The target was a NUDIX domain-containing protein from the Terrabacteria group.

Target sequence: MDVTYSTSEGRFNYRVGAVAVDEGQLLVMRDWHCPYLYLPGGKVELHETAEDAVLRELREEMRAEARIVRPLWLSQAFFTEDASGERFHELCLYFLVSLPDSLSASHGETFSCEESGRRNAFFWLPFEQLEREYLYPSFIKSAIFDLPEHLELVSEVE

Starting nanobody, numbered sequentially along the chain: QVKLQQSGGGLVQPGGSLRLSCAASESIADINLAGWYRQAPGNQRELVATINRDGSTDYADSVKGRFTISRDNAKNTVYLQMNNLEPGDTAVYYCNLFMPKSVRSFNSYWGQGTQVTVSS

Co-folded model of the target and the binder:
Amino acid sequence: MDVTYSTSEGRFNYRVGAVAVDEGQLLVMRDWHCPYLYLPGGKVELHETAEDAVLRELREEMRAEARIVRPLWLSQAFFTEDASGERFHELCLYFLVSLPDSLSASHGETFSCEESGRRNAFFWLPFEQLEREYLYPSFIKSAIFDLPEHLELVSEVE
Amino acid sequence: QVKLQQSGGGLVQPGGSLRLSCAASESIADINLAGWYRQAPGNQRELVATINRDGSTDYADSVKGRFTISRDNAKNTVYLQMNNLEPGDTAVYYCNLFMPKSVRSFNSYWGQGTQVTVSS
């Protein structure tokens, strides 16, 4: 059961995100329904640690057995979804992860997987190209150049 | 406000072809994603084809190899070429475009729907 709930005043989500870096490139994801790029990740389940959630999401979405290097950010984000007008309050933990060599940026390939009628594409994007993309979380575009050694709080208020 | 006008549907025999058009009232040069959805009676609306700003495309397995999405920025139009049509392709088809709203978000616009009927 995902840690998410909806009320008349909006929706709360508890999510995780994975930061995978190789050769000056960031792993990003595109859902074919959406015009945005995202970091790999998903919702945390009830009674699941954030560490277990991010590893589970990578296994499910990419069939990747990743390893956590360290936590990076706790993000709290407040925004309104354009299509529905729904107000979101999101809490997201981001982890630096390492991927198996078979998925390294040197392979230069896009991977796809289909889950519940959705189609996701994963690909490596050079840091220099991040600014011209509609990438979430948007703070990653600058923060990728100086990843924290200790967990930092980020607030995104729209 | 962007308006989307669809055309090109109709009745066709199995094995036939149709081209759907989705004409926008404003420039589509800045769209980040365009798509075609379809909805048969009693079913949920399903995505069948997309085209990204960079021109890359994706297709539902049920239409891959038969349908082709394209865009013509000079005419502000997105197309769906449908070949080798089957009775299972019978549905109302909707175009959907994402247009920039801000540096970080898009507005979503929908066409009015176009009936495609493949006779059995």

All structures and binding outcomes here were computer predictions, not measurements.

## Candidate 1

The mutant carried D58→Q and P100→F; predicted binding was diminished. In CDR2, neutral Q58 still lay against target W32 but lost aspartate's salt bridge to target R119. That loss may have outweighed new CDR3 packing, including F100 against target Y134. The starting nanobody remained the working design.

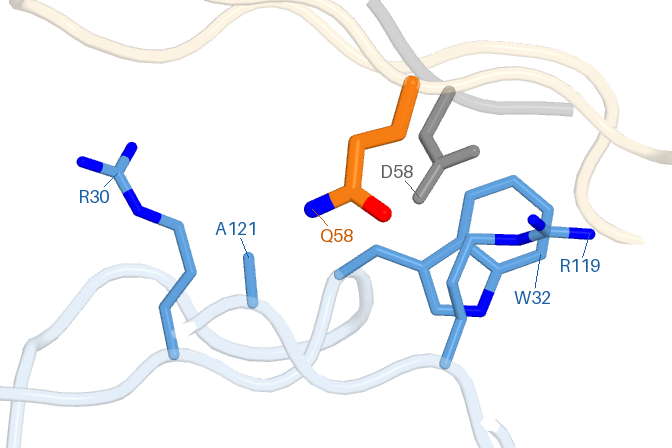
D58→Q near target R30, W32 and R119, with the old side chain gray, the new one orange and target residues blue. In every panel, a dashed line is a polar contact in that particular model; only those that persist from model to model count as bonds in the text.

## Candidate 2

For Y59→M with S105→Y, the computed verdict was a loss. The backbone of binder Y59 had hydrogen-bonded to target R119, while S105 in CDR3 had grazed target Y36, D82, Y134 and Y136. The variant could not be placed reliably, leaving the cause unclear.

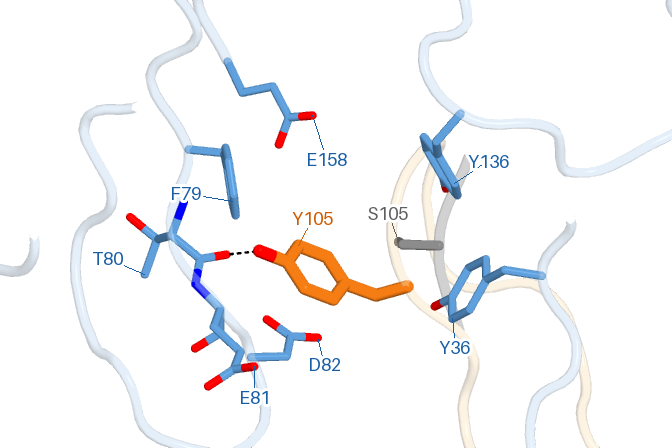
S105→Y among target Y36, F79, D82 and Y136.

## Candidate 3

Introducing D58→Y, R104→I and S105→W greatly lowered predicted affinity. No dependable pose emerged. Tyrosine could not supply the charge that D58 had paired with target R119, and tryptophan may have been too bulky for serine's place.

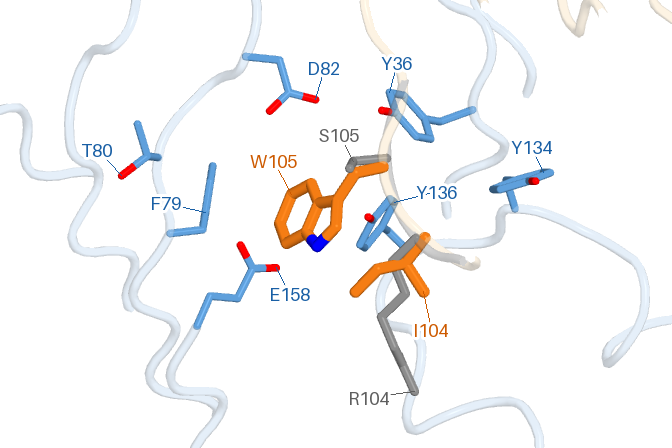
S105→W and R104→I laid onto the earlier pose, near target Y36, D82 and Y136.

## Candidate 4

With D54→R and P100→A, modelled binding was enhanced. In CDR2, D54 had made no lasting contact, whereas the longer, positive arginine reached target F123 and formed a salt bridge with target E133. A100 rested against target Y134, which proline had only brushed.

Binder D58 and R104 also gained salt bridges to target R30 and E156, respectively. Both replacements entered the working design, their contributions unseparated.

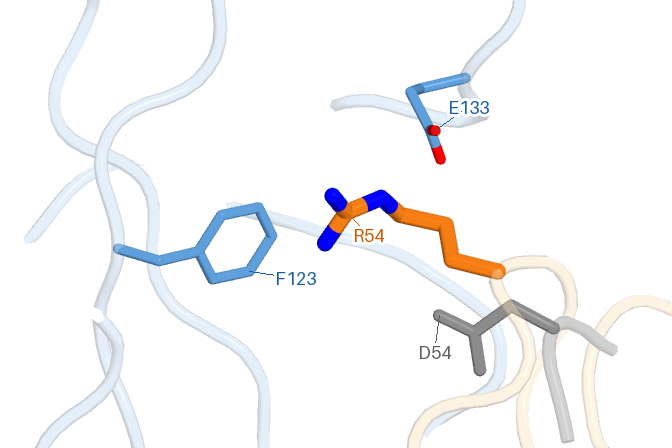
D54→R beside target F123 and E133.

## Candidate 5

N32→T, T57→V and S105→D together drew a prediction of a large loss, with no trustworthy pose. In CDR1, N32 had lain against target P35 and Y134, while binder T57 had scarcely met target R30. Lost packing was one possible cause, and repulsion between the new aspartate and target D82 another.

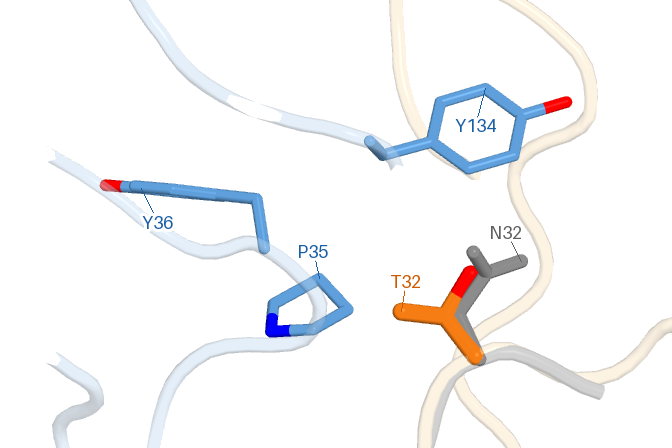
N32→T overlaid on the earlier pose, with target P35, Y36 and Y134.

## Candidate 6

Putting R54→Y and S105→K into the binder sharply reduced its expected affinity. Y54 hydrogen-bonded to target E133 but gave up the salt bridge and the contact with target F123, and binder D58 lost its bridge to target R30. K105 paired with target D82, apparently too little compensation.

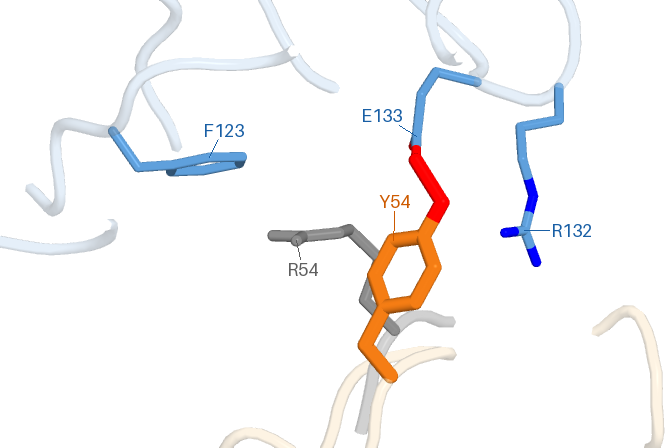
R54→Y next to target F123, R132 and E133.

## Candidate 7

The mutant combined Y59→I, R104→N and F106→Y; predicted binding was much diminished and the pose uncertain. Binder R104 had touched target F79, Y136 and E158 and paired with E156. Short, neutral asparagine probably could not do the same, though its effect was not isolated.

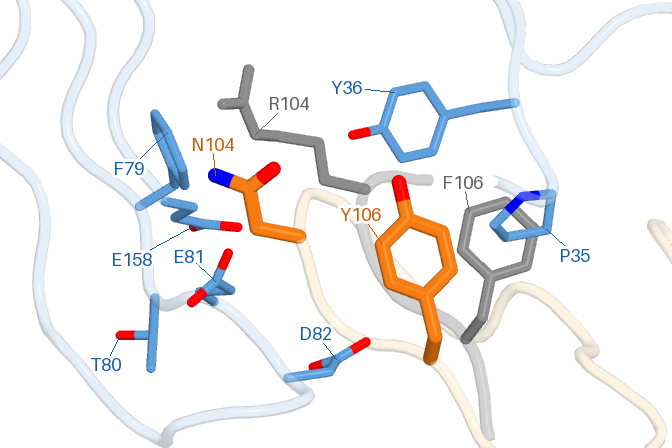
R104→N and F106→Y on the earlier pose, near target P35, Y36, F79 and E158.

## Candidate 8

The computed verdict on N32→F with F106→P was a heavy loss, without a reliable pose. In CDR3, F106 had nestled against target P35, Y36 and Y134, its backbone hydrogen-bonded to target D82. Proline lacks both an aromatic ring and a backbone NH, a plausible cause alongside added bulk at binder position 32.

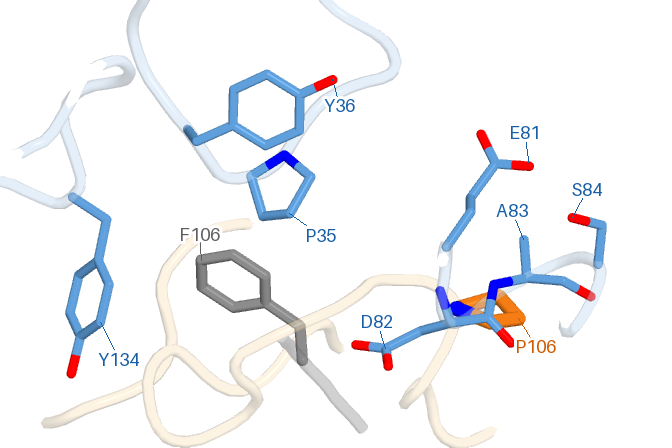
F106→P set on the earlier pose, among target P35, Y36, D82 and Y134.

## Candidate 9

Introducing D58→P and F106→Y cut predicted affinity severely and left the placement unresolved. Binder D58 had bridged to target R30 and R119. Proline removed that charge and may have distorted CDR2, a more drastic change than tyrosine's added hydroxyl.

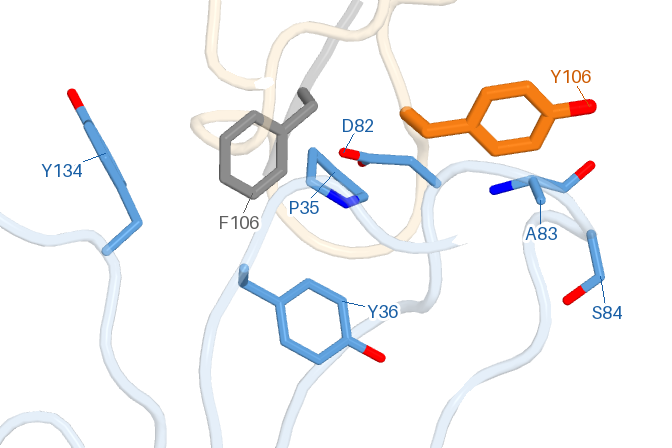
F106→Y laid onto the earlier pose, beside target P35, Y36, D82 and Y134.

## Candidate 10

With Y59→F, S105→N and F106→L, modelled binding was diminished. L106 kept phenylalanine's packing partners, and N105 hydrogen-bonded to target Y136. However, binder position 59 lost its backbone bond to target R119, and contacts with target R30 and F123 lapsed, suggesting a poorer fit around CDR2.

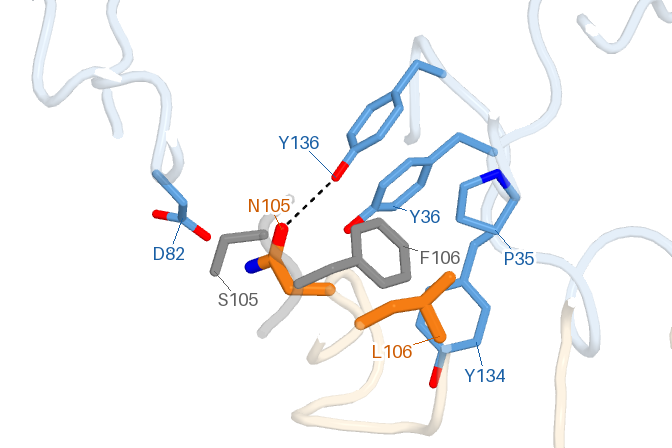
F106→L and S105→N with target P35, Y36, Y134 and Y136.

## Candidate 11

For L33→F, T50→V and R53→L, the prediction was a large loss, and no pose was convincing. Binder L33 had fitted against target H33, C34 and P35, and binder T50 against target W32, while R53 had been peripheral. That target loop may not have accommodated the altered shapes.

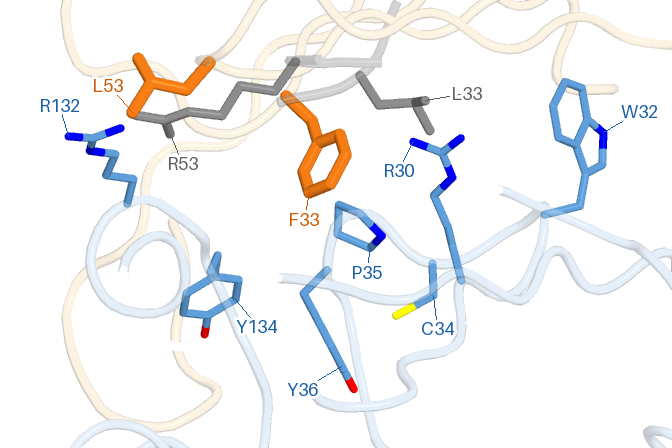
L33→F and R53→L near target W32, C34, P35 and Y134.

## Candidate 12

Bringing in R53→S, F98→L and F106→Y kept predicted affinity about the same. L98 and Y106 both still touched target P35. Y106 lost packing against target Y36 and Y134, perhaps offset by new salt bridges from binder K101 to target D82 and binder R104 to target E90. The replacements were not carried forward.

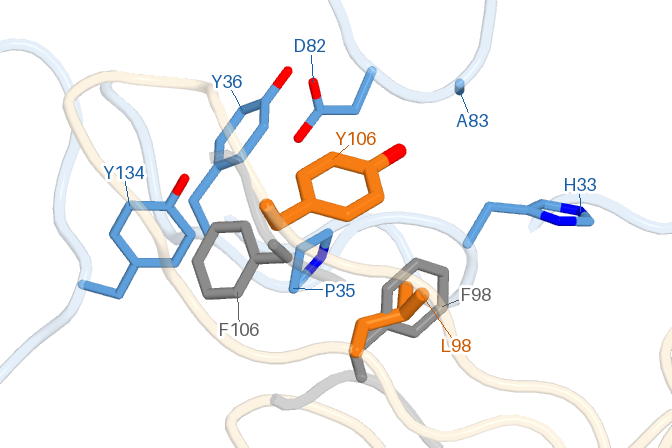
F106→Y and F98→L beside target H33, P35 and Y36.

## Candidate 13

The mutant carried A34→S, F98→K and S102→G; predicted binding was enhanced, and it became the working design. K98 retained the contact with target P35, so no ring was needed there. Binder S34 made no stable contact, and G102 only skimmed the target.

Neighboring V103 gained packing and a backbone hydrogen bond with target E158, possibly helped by glycine's flexibility. Other contacts were lost, so the interface only partly explained the gain.

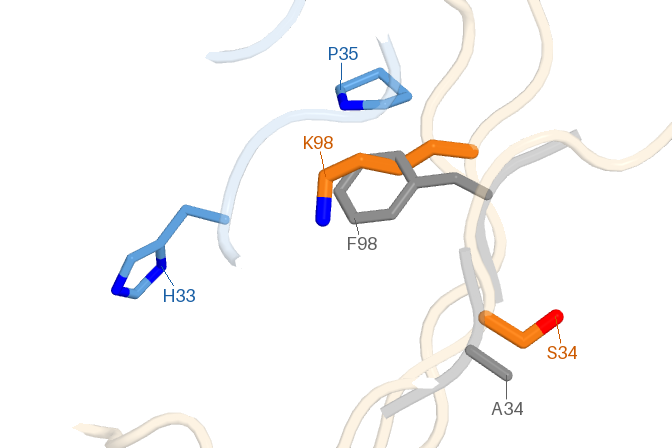
F98→K and A34→S with target H33 and P35.

## Candidate 14

A100→F, G102→F and F106→K were computed to be a large loss, with no credible pose. Two small CDR3 residues near target Y134 became bulky, while the ring against target P35 gave way to a charged chain. Crowding and lost packing could both have contributed.

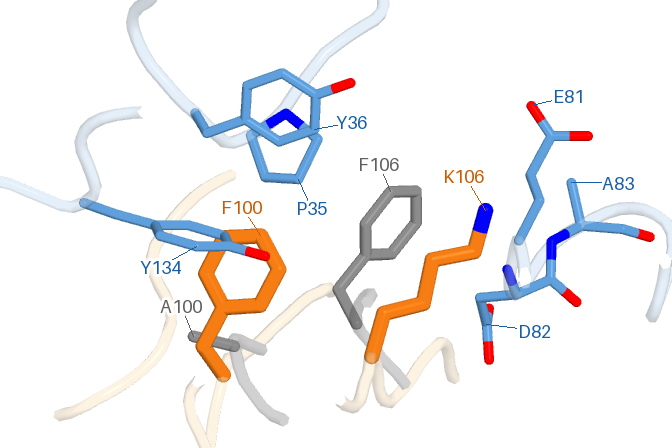
F106→K and A100→F overlaid on the earlier pose, near target P35, D82 and Y134.

## Candidate 15

Introducing S56→A, F106→L and S108→G greatly lowered expected affinity and left the pose in doubt. Of these binder residues, only F106 had made substantial contact, with target P35 and D82. Losing its ring was a likely factor, although glycine may also have loosened CDR3.

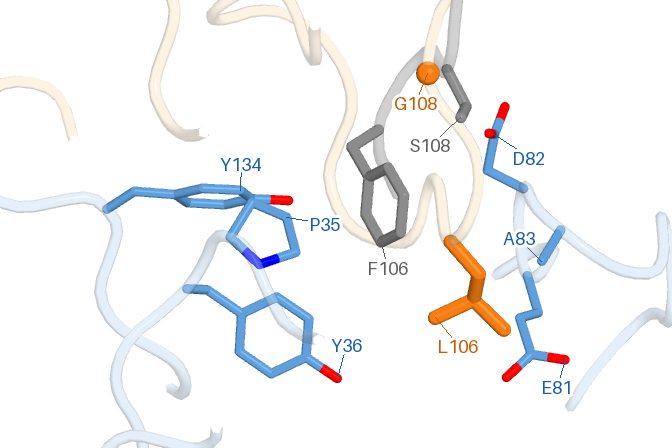
F106→L and S108→G on the earlier pose, beside target P35, Y36 and D82.

## Candidate 16

With V103→F and R104→T, modelled binding was enhanced. Valine had touched target Y136 and E158; the broader phenylalanine kept both and extended to target strand residues F79, E156 and V157. T104 gave up a salt bridge to target E90 but also removed a positive charge near target R15. The wider packing plausibly helped, and both replacements joined the working design.

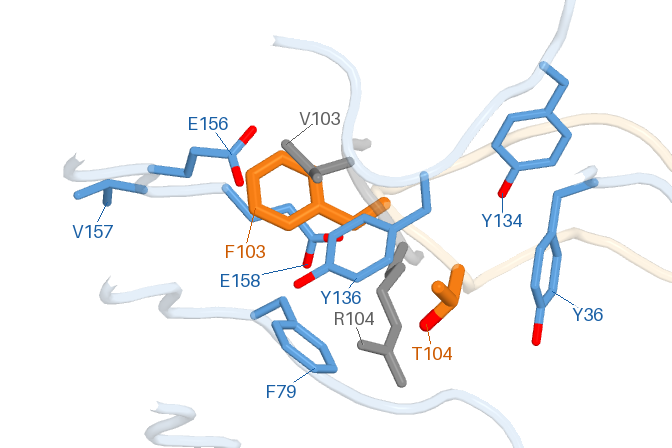
V103→F and R104→T among target F79, Y136, E156, V157 and E158.

## Candidate 17

For F103→P with N107→L, the predicted verdict was a loss. Of phenylalanine's partners, proline retained only target E158, without the backbone hydrogen bond. New contacts, including a backbone bond from L107 to target D82, apparently did not make up for this.

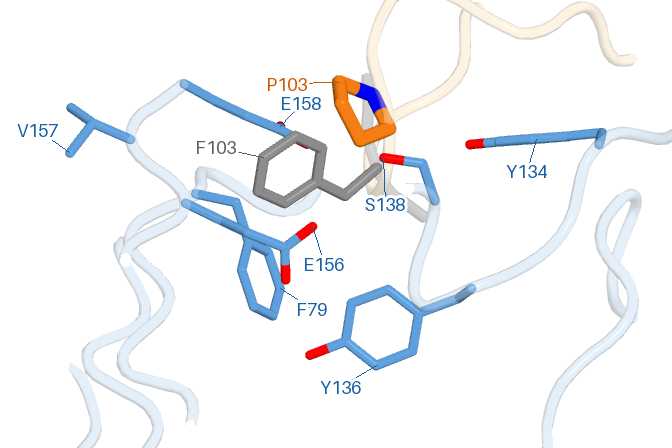
F103→P near target F79, Y136, E156 and E158.

## Candidate 18

Introducing T104→R, F106→Y and N107→L raised predicted affinity, and all three were kept. The restored arginine hydrogen-bonded to target Y36, lay against F79 and made backbone bonds to Y134 and E158. Y106 added target Y134 to the packing at its position, and L107 met target D82, where asparagine had lacked a steady partner. Binder F103 also reached target A77. The gain may have been shared along CDR3.

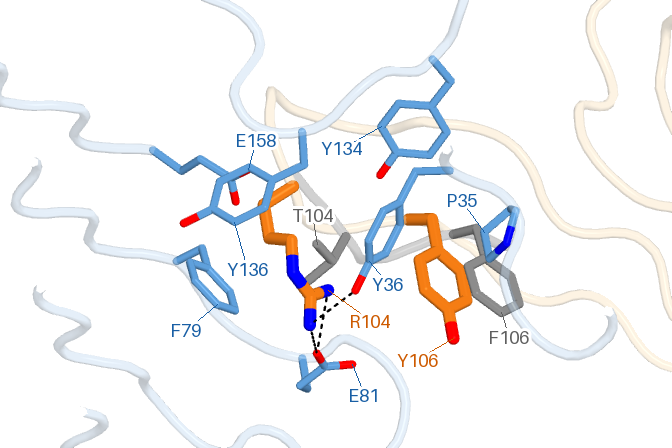
T104→R and F106→Y with target P35, Y36, F79, Y134 and Y136.

## The final design

Candidate 18 was the best overall, with predicted binding far better than that of the starting nanobody. It carried A34→S, D54→R, F98→K, P100→A, S102→G, V103→F, F106→Y and N107→L.

Final sequence: QVKLQQSGGGLVQPGGSLRLSCAASESIADINLSGWYRQAPGNQRELVATINRRGSTDYADSVKGRFTISRDNAKNTVYLQMNNLEPGDTAVYYCNLKMAKGFRSYLSYWGQGTQVTVSS

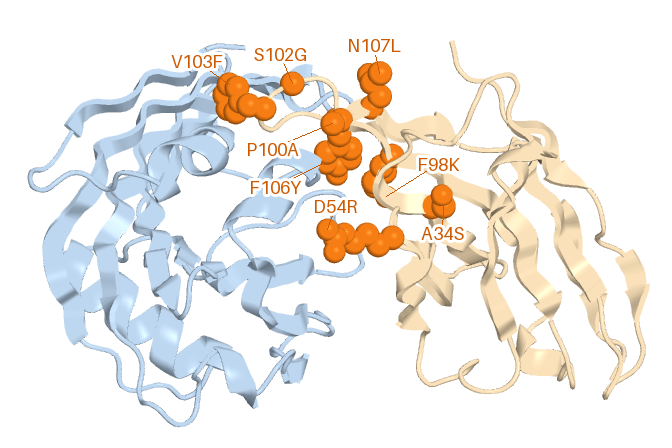
The whole final complex, with the target pale blue, the binder pale orange and side chains that differ from the start as orange spheres.

## What the predictions favored

In CDR3, the predictions favored phenylalanine at 103, spread across target F79, Y136 and E156 to E158, and phenylalanine or tyrosine at 106, against target P35, Y36 and Y134. Arginine at 104 made extensive contacts, though threonine was tolerated alongside F103. The best designs kept small residues at 100, 102 and 105.

In CDR2, they favored complementary charges: R54 facing target E133, and D58, supported by framework D61, facing target R119. Binder L33, L47, T50 and K98 covered the target loop from W32 to P35.

Changes to avoid were removing those CDR2 charges, replacing binder N32, Y59 or S105, and placing phenylalanine at 100, proline at 103 or a nonaromatic residue at 106. Because every candidate combined replacements, these single-position preferences remained inferences.